# Side-chain edits in a minibinder against a histidine triad protein

The target is a histidine triad (HIT) protein from Mycoplasmatota.

Target sequence: MTIFEQIINREIPAYIIYEDDLVISFLDISQVTKGHTLVVTKKVYKDIFEIPEETLKHLIAVTKHISEAINKALKPEGINLLNNNGETAGQEVMHYHMHIIPRYQKNDVIFKFTNNIDSTKKEEYEKRANVIRAAL

Starting minibinder sequence: GEEEKSLDYITLMSILRHQKSKNGLEALVKMYPDEEEALKRVEKVFDDAEEEFKKLKEEIKEVKKEALKALKEYFKELKKEKQ

Co-folded model of the target and the binder:
């Protein structure tokens, strides 16, 4: 049983925002920013590769709806949507979920990225695009 | 620097640490007003988390110990308030 299933089953408390047959949404207790919210599938799908397409479409629509409510209620300057798939990408709970992270100033969340434009040759771009296209 | 913690790690540990917070204890007691039942529920939550998150087992055990202690103390305070 995942930690999110315990919330879904009301076995531990949570601050629930929205719920239907497919998804549940509640506050992330950490509140890394004010209004930090999770949207979670009710059935356990590990990641973006396991979640059925129709459930994913619904989850994104609910994410949009809740983001609009956050905009109205909390008036953030912006919103990040973050979904981690795989341990290397930072996934720790193997139960598909979307983070909604309202932003109020540039440094309330810090992302670190490496820019490899200077070390990436034209033929590498073409090869990477080709192999991805071939795998569609 | 601090150990790089993913957002998911922060979410998980915050859920677990909430079980020892004032607001979390109040919510738990409302759900489970019997002390023995509340303690069994908290123990199960942490035991399940130790199994789900094996690489965090020792950290989760420490939070479990603190949560169980906090819950027992909270029930003692509730008894004093009724006297």
């Amino acid at each position: 049983m995942t930690i999110f299933e315990q919330i879904i089953n009301r076995e531990i408390p949570a601050y629930i925002i929205y719920e239907d047959d497919l998804v549940i949404s509640f506050l992330d207790i950490s509140q890394v920013t004010k209004g930090h919210t999770l949207v979670v599938t009710k059935k356990v799908y590990k990641d973006i590769f396991e979640i059925p397409e129709e459930t994913l479409k619904h989850l994104i629509a609910v994410t949009k709806h809740i983001s609009e409510a956050i905009n109205k209620a909390l008036k953030p300057e912006g919103i990040n949507l973050l979904n981690n798939n795989g341990e290397t990408a930072g996934q720790e709970v193997m139960h598909y979920h979307m983070h909604i992270i309202p932003r109020y100033q540039k440094n309330d969340v810090i992302f670190k990225f490496t820019n490899n434009i200077d070390s990436t040759k034209k033929e590498e771009y073409e090869k990477r695009a080709n192999v991805i296209r071939a795998a569609l | 620097g601090e150990e790089e913690k993913s957002l998911d790690y922060i979410t998980l540990m915050s859920i677990l640490r909430h079980q020892k917070s004032k607001n979390g204890l109040e919510a738990l007691v409302k759900m489970y007003p019997d002390e023995e039942e509340a303690l069994k529920r908290v123990e199960k939550v942490f035991d399940d988390a130790e199994e789900e998150f094996k690489k965090l087992k020792e950290e989760i055990k420490e939070v479990k110990k603190e949560a169980l202690k906090a819950l027992k103390e909270y029930f003692k305070e509730l008894k004093k308030e009724k006297q």

All structures and outcomes here come from computational predictions of the binding interface, not from measurements.

## Histidine 18 to phenylalanine

Changing histidine 18 to phenylalanine, in the binder's first helix, is expected to enhance affinity. The histidine touches only target Ile29, whereas phenylalanine also reaches target Pro13 and Tyr15, and binder Ile15 gains contact with target Phe4. A nonpolar ring probably suits this largely hydrophobic patch better. This variant becomes the baseline, the design that further edits are made on and compared with.

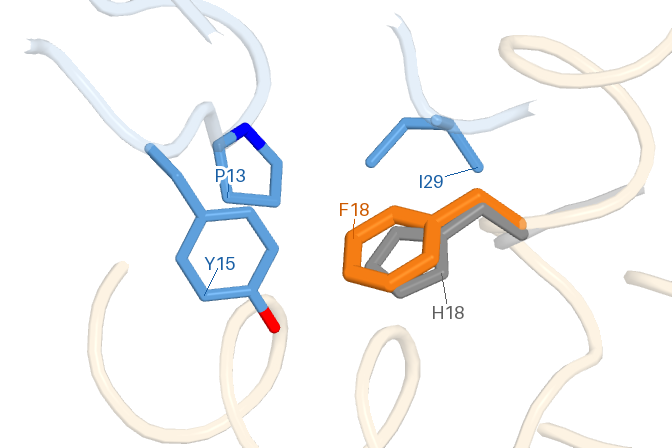
Histidine 18 (gray) to phenylalanine (orange), with target Pro13, Tyr15 and Ile29 in blue. In every panel, a dashed line is a polar contact in that particular model; the text follows the consensus of the predictions, so the two can differ.

## Glutamate 52 to arginine

In the binder's third helix, glutamate 52 to arginine is predicted to be severely damaging. Glutamate rests against target Thr2 and hydrogen-bonds to the backbone of target Ile3. The variant cannot be reliably placed on the target, perhaps because a longer, positive side chain cannot take over that bond. Glu52 stays.

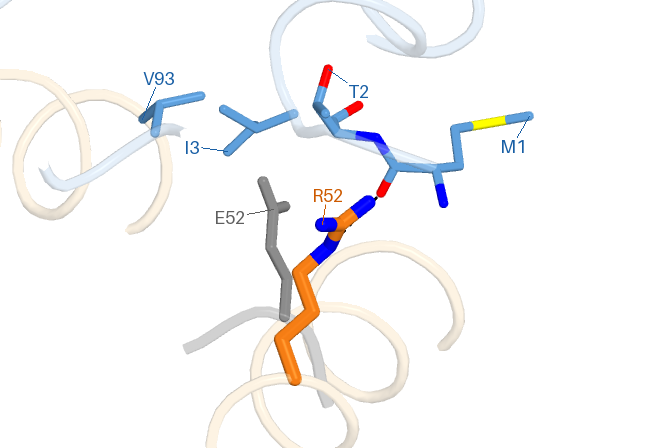
Glutamate 52 to arginine, beside target Met1, Thr2, Ile3 and Val93.

## Tyrosine 32 to tryptophan

With tyrosine 32 changed to tryptophan, the binder is predicted to bind far more weakly. This loop tyrosine hydrogen-bonds to the backbone of target Glu11. Tryptophan is bulkier and lacks the hydroxyl, either of which could matter, but the modelled complex is too uncertain to tell. The baseline keeps tyrosine.

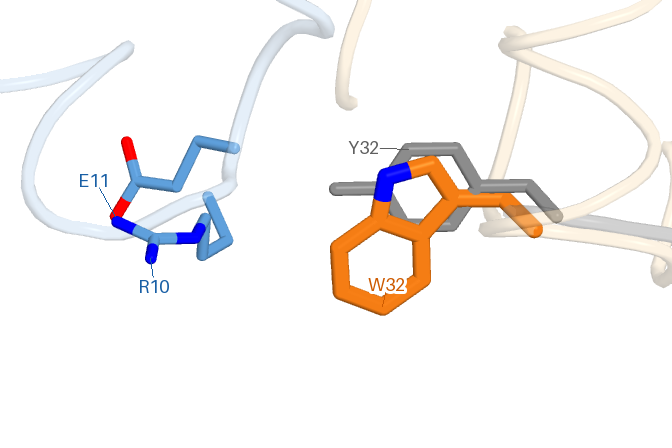
Tyrosine 32 to tryptophan, near target Arg10 and Glu11.

## Methionine 31 to leucine

Methionine 31 to leucine, in the binder's second helix, is predicted to be tolerated. Methionine lies along target Arg10, Glu11, Ile12 and Pro13, while the shorter leucine reaches only Ile12 and Pro13. These nonpolar contacts seem to be the useful part. With no clear gain, the edit is not carried forward.

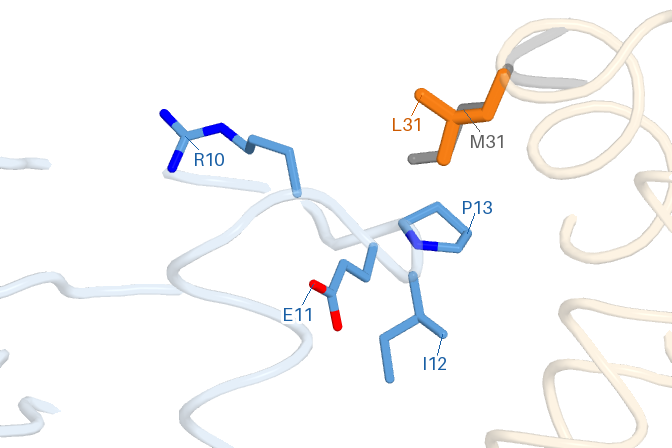
Methionine 31 to leucine, alongside target Arg10 through Pro13.

## Threonine 11 to serine

Editing threonine 11 to serine in the binder's first helix leaves predicted affinity about the same. Serine keeps a hydroxyl and the hydrogen bond to target Asp28. Threonine's packing against target Phe4 and Asp28 disappears, as does binder Ile15's contact with Phe4, apparently at little cost. The baseline retains threonine.

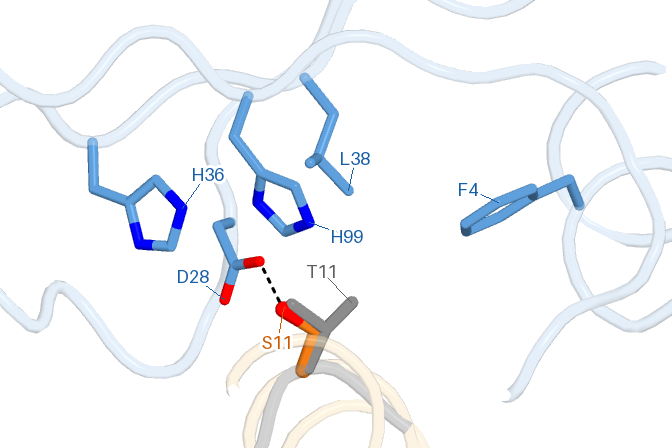
Threonine 11 to serine, with target Phe4, Asp28, His36, Leu38 and His99.

## Isoleucine 15 to tryptophan

Isoleucine 15 to tryptophan, also in the binder's first helix, is expected to reduce affinity sharply. Isoleucine sits against target Ile3 and Phe4. Tryptophan leaves Phe4 and spreads over target Ile3, Ile7, Pro13, Ala14, Phe26 and Ile29.

Meanwhile, binder Leu28 loses target Pro13, and target Ile3 loses both its hydrogen bond with binder Glu52 and its packing with binder Phe53. The large ring probably makes room for itself at the expense of the surrounding interface, and the edit is dropped.

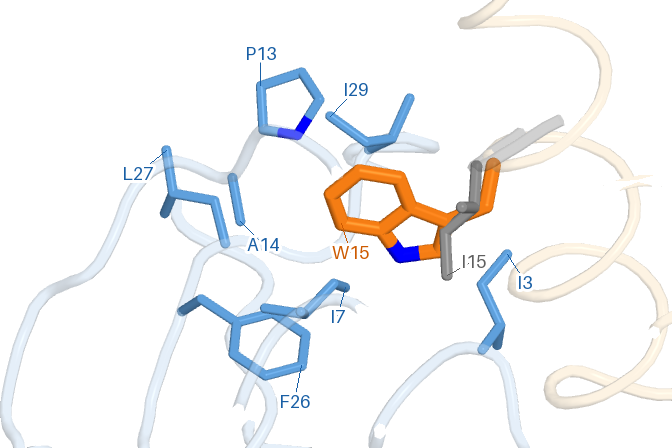
Isoleucine 15 to tryptophan, among target residues including Ile3, Ile7, Pro13 and Phe26.

## Leucine 7 to serine

Changing leucine 7 to serine, early in the binder's first helix, is predicted to be highly damaging. Leucine nestles against target Val32, His36 and His99. No dependable binding arrangement emerges for the variant, plausibly because a small polar group cannot fill the space that leucine occupies. Leu7 remains.

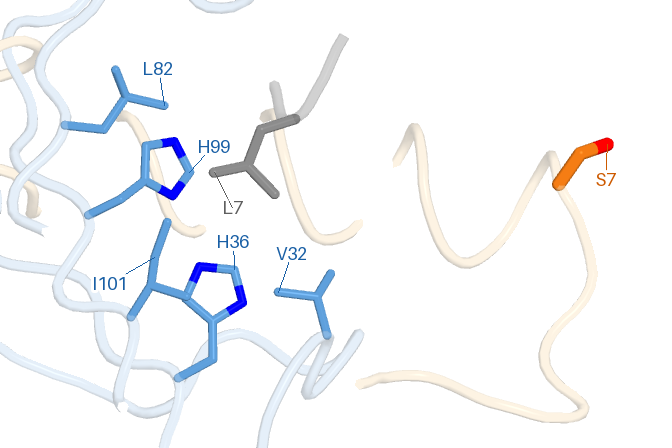
Leucine 7 to serine, with the variant overlaid on the baseline's pose near target Val32, His36 and His99.

## Serine 6 to histidine

The variant carrying serine 6 to histidine is predicted to bind much more weakly. In the loop before the binder's first helix, serine touches target Gly90 and hydrogen-bonds to its backbone. So close an approach may leave no room for a ring, although the variant's placement is too uncertain to show this. Serine is kept.

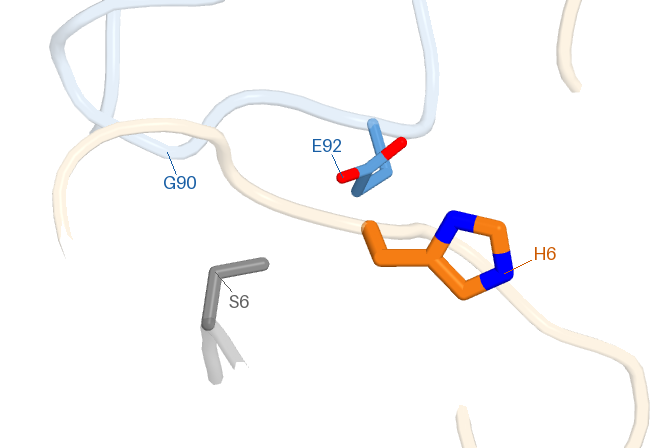
Serine 6 to histidine, with the variant overlaid on the baseline's pose near target Gly90 and Glu92.

## Glutamate 52 to tyrosine

Glutamate 52 to tyrosine is expected to reduce the binder's affinity greatly. As with arginine, the prediction yields no trustworthy complex. Tyrosine is neutral, so positive charge cannot explain both results. A likelier shared cause is the loss of glutamate's fit against target Thr2 and the Ile3 backbone. The baseline is unchanged.

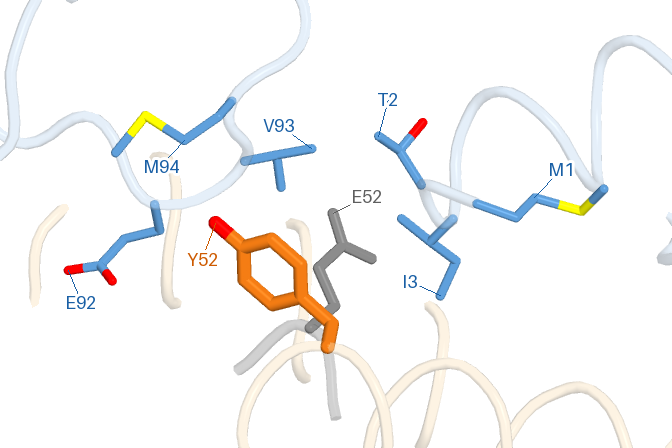
Glutamate 52 to tyrosine, with target Met1 through Ile3 and Glu92 through Met94.

## Phenylalanine 53 to tyrosine

In the loop after the binder's third helix, phenylalanine 53 to tyrosine is predicted to be tolerated. The residue trades packing against target Ile3 and Val93 for a hydrogen bond to the Ile3 backbone. Binder Glu52 loses its own bond to that backbone and its contact with target Thr2.

Elsewhere, binder Tyr9 meets target Glu92, and binder Asp48 hydrogen-bonds to target Gln6. Gains and losses appear to cancel, and Phe53 stays in the baseline.

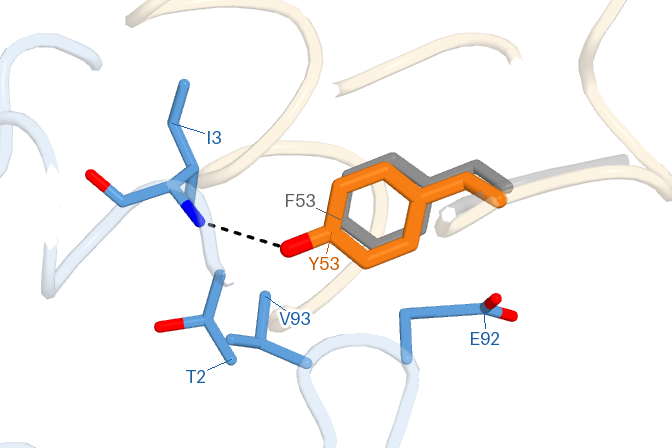
Phenylalanine 53 to tyrosine, beside target Thr2, Ile3, Glu92 and Val93.

## Leucine 56 to tyrosine

With leucine 56 changed to tyrosine, the binder is predicted to bind far more tightly. This loop leucine has no consistent contact with the target. Tyrosine both leans on target Glu92 and hydrogen-bonds to it, while binder Leu16 gains contact with target Ile3.

Tyrosine likely suits a glutamate partner because its ring can cover the carbon chain while its hydroxyl donates a hydrogen bond. Tyr56 joins Phe18 in the baseline.

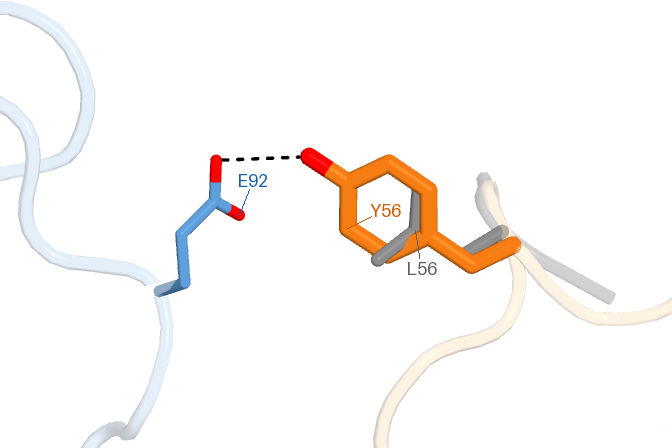
Leucine 56 to tyrosine, next to target Glu92.

## Serine 14 to glycine

Serine 14 to glycine, in the binder's first helix, is expected to leave affinity essentially unchanged. Serine contacts target Ile29 and Ser30, whereas glycine only grazes Ile29. Binder Ile15 gains target Ile7, and binder Leu7 loses target His36. The serine side chain seems to contribute little, but removing it offers no benefit, so it stays.

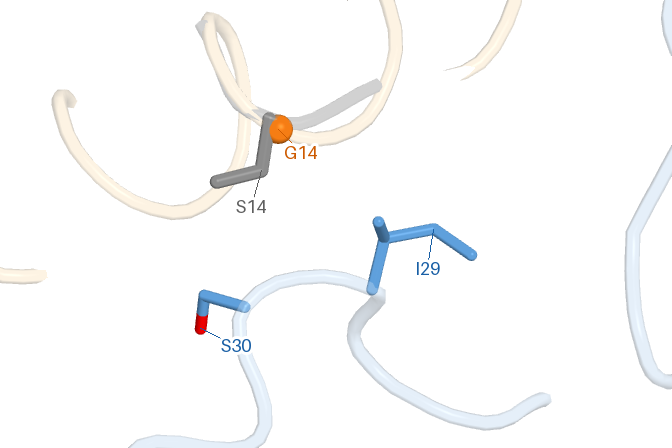
Serine 14 to glycine, opposite target Ile29 and Ser30.

## Aspartate 8 to arginine

Changing aspartate 8 to arginine in the binder's first helix is predicted to be very damaging. Aspartate fits against target Gln91 and Glu92, and hydrogen-bonds to target His97, His99 and the backbone of Glu92 and Val93. Arginine, a long hydrogen-bond donor, is probably a poor substitute for this compact acceptor. The variant has no reliably modelled position on the target and is set aside.

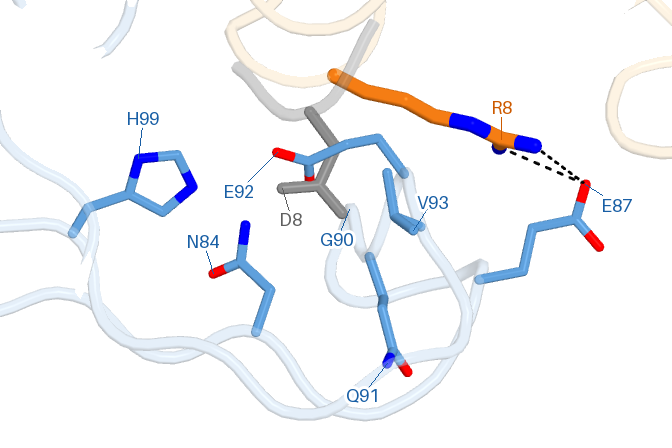
Aspartate 8 to arginine, among target residues including Gln91, Glu92, Val93 and His99.

## Glycine 24 to tyrosine

Glycine 24 to tyrosine, in the binder's second helix, is expected to reduce affinity. Glycine scarcely reaches target Pro13, while tyrosine presses against it and hydrogen-bonds to its backbone. Binder Ile15 loses target Phe4, but the same loss is tolerated in the Ser11 variant. The contacts therefore do not explain this outcome. Glycine is retained.

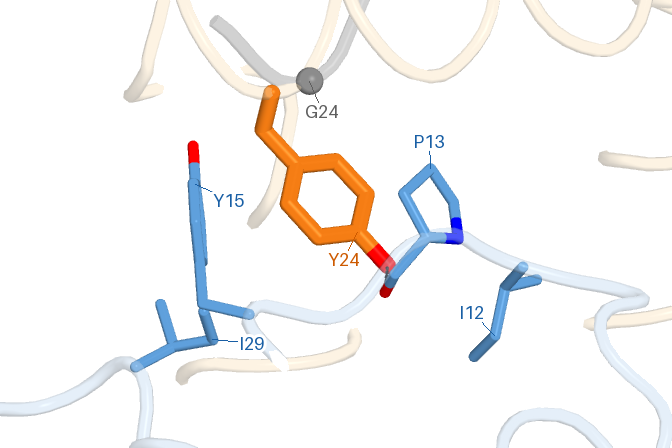
Glycine 24 to tyrosine, near target Ile12, Pro13, Tyr15 and Ile29.

## Glutamate 52 to serine

The variant with glutamate 52 changed to serine is predicted to bind more weakly. Serine merely brushes target Met1, giving up the contact with Thr2 and the bond to the Ile3 backbone, probably because it is too short.

Binder Asp8 also swaps its bond to the target Val93 backbone for one to Asn84. Binder Phe53 gains target Glu92, but binder Ile15 and Leu16 lose target Phe4 and Ile3, respectively. The edit is not kept.

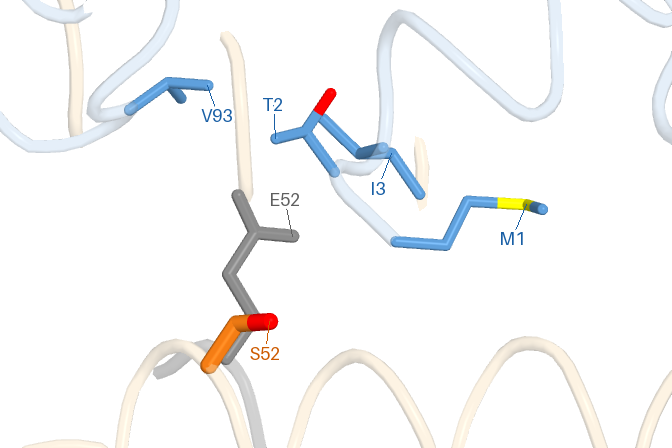
Glutamate 52 to serine, with target Met1, Thr2, Ile3 and Val93.

## Glutamate 52 to tyrosine, with Tyr56 present

On the baseline that now carries Tyr56, glutamate 52 to tyrosine is predicted to be damaging, though less severely than before. Tyrosine still touches target Thr2, but hydrogen-bonds to the backbone of target Met94 instead of Ile3.

Binder Leu16 and Phe53 lose target Ile3 as binder Leu12 gains it, and binder Asp8 picks up target Gly90 while losing its bond to Val93. A backbone bond in a different place apparently cannot replace the original, and Glu52 remains.

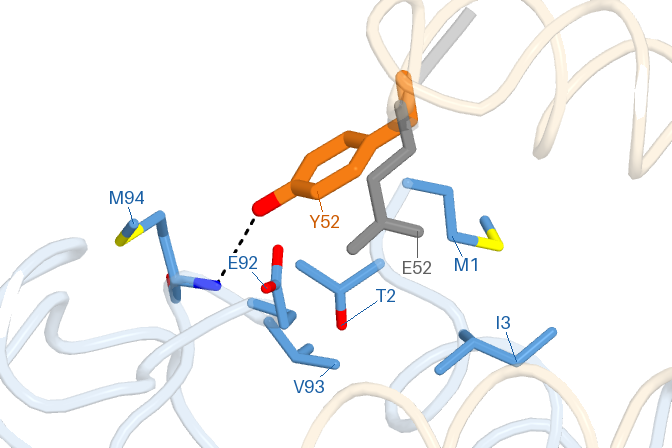
Glutamate 52 to tyrosine, near target residues including Thr2, Ile3 and Met94.

## Glutamine 19 to leucine

Glutamine 19 to leucine, in the binder's first helix, is predicted to be advantageous. Glutamine touches target Ile12, and leucine keeps that contact while adding target Pro13. Both partners have nonpolar side chains, so a hydrocarbon probably matches them better than an amide that forms no hydrogen bond with the target. Leu19 enters the baseline.

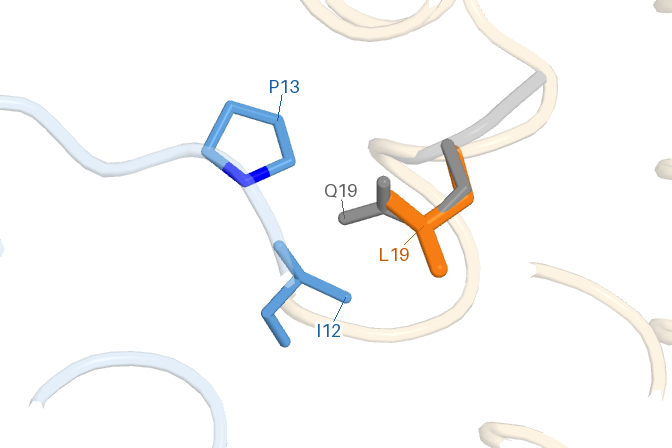
Glutamine 19 to leucine, beside target Ile12 and Pro13.

## Aspartate 8 to leucine

Editing the binder's aspartate 8 to leucine is expected to reduce affinity steeply. Leucine lies against target Gln91, Glu92 and Val93, but the hydrogen bonds to the target's backbone and histidines vanish. Binder Ser6, Thr11 and Leu16 also lose packing with target Gly90, Phe4 and Ile3, respectively.

Together with the arginine variant, this suggests that the site needs a compact hydrogen-bond acceptor, and that filling the space is not enough. Asp8 stays.

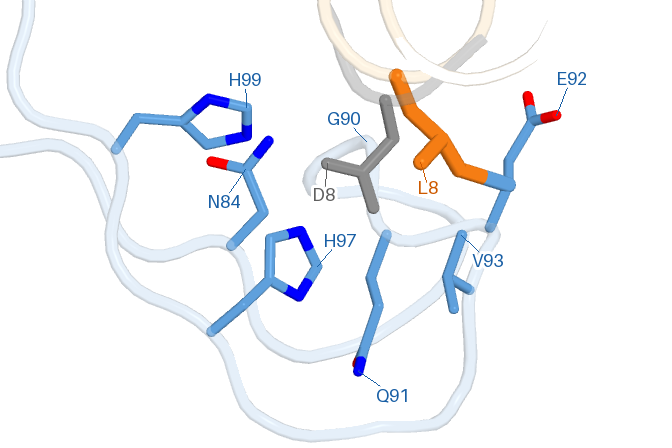
Aspartate 8 to leucine, among target residues including Glu92, Val93, His97 and His99.

## The design with Phe18, Leu19 and Tyr56

The best design overall combines histidine 18 to phenylalanine, glutamine 19 to leucine and leucine 56 to tyrosine. It is predicted to bind far more tightly than the starting minibinder, and its interface is modelled with confidence.

Final sequence: GEEEKSLDYITLMSILRFLKSKNGLEALVKMYPDEEEALKRVEKVFDDAEEEFKKYKEEIKEVKKEALKALKEYFKELKKEKQ

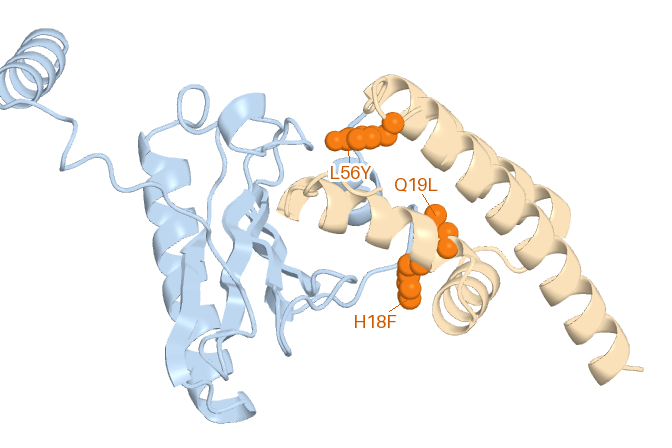
The whole final complex, with the target pale blue, the binder pale orange and the side chains that differ from the start as orange spheres.

## What this target wants from a binder

The predictions favor a compact polar anchor: aspartate at binder position 8, bonded to target His97, His99 and the backbone of Glu92 and Val93. Beside it, they favor a small serine at position 6 and a hydrophobic leucine at position 7.

Around target Ile12, Pro13, Tyr15 and Ile29, they favor nonpolar side chains, such as binder Phe18 and Leu19. They also favor well-placed hydrogen bonds, from binder Tyr32 to the target Glu11 backbone, from binder Glu52 to the target Ile3 backbone, and from binder Tyr56 to target Glu92. Binder positions 11, 14, 31 and 53 each accept a modest edit without a predicted gain.

The edits to avoid in the binder are those that add bulky rings at positions 6, 15 or 24, enlarge Tyr32 to tryptophan, make position 7 small and polar, or replace the acidic side chains at 8 and 52. Touching more of the target appears to help only when the chemistry matches and the existing anchors stay in place.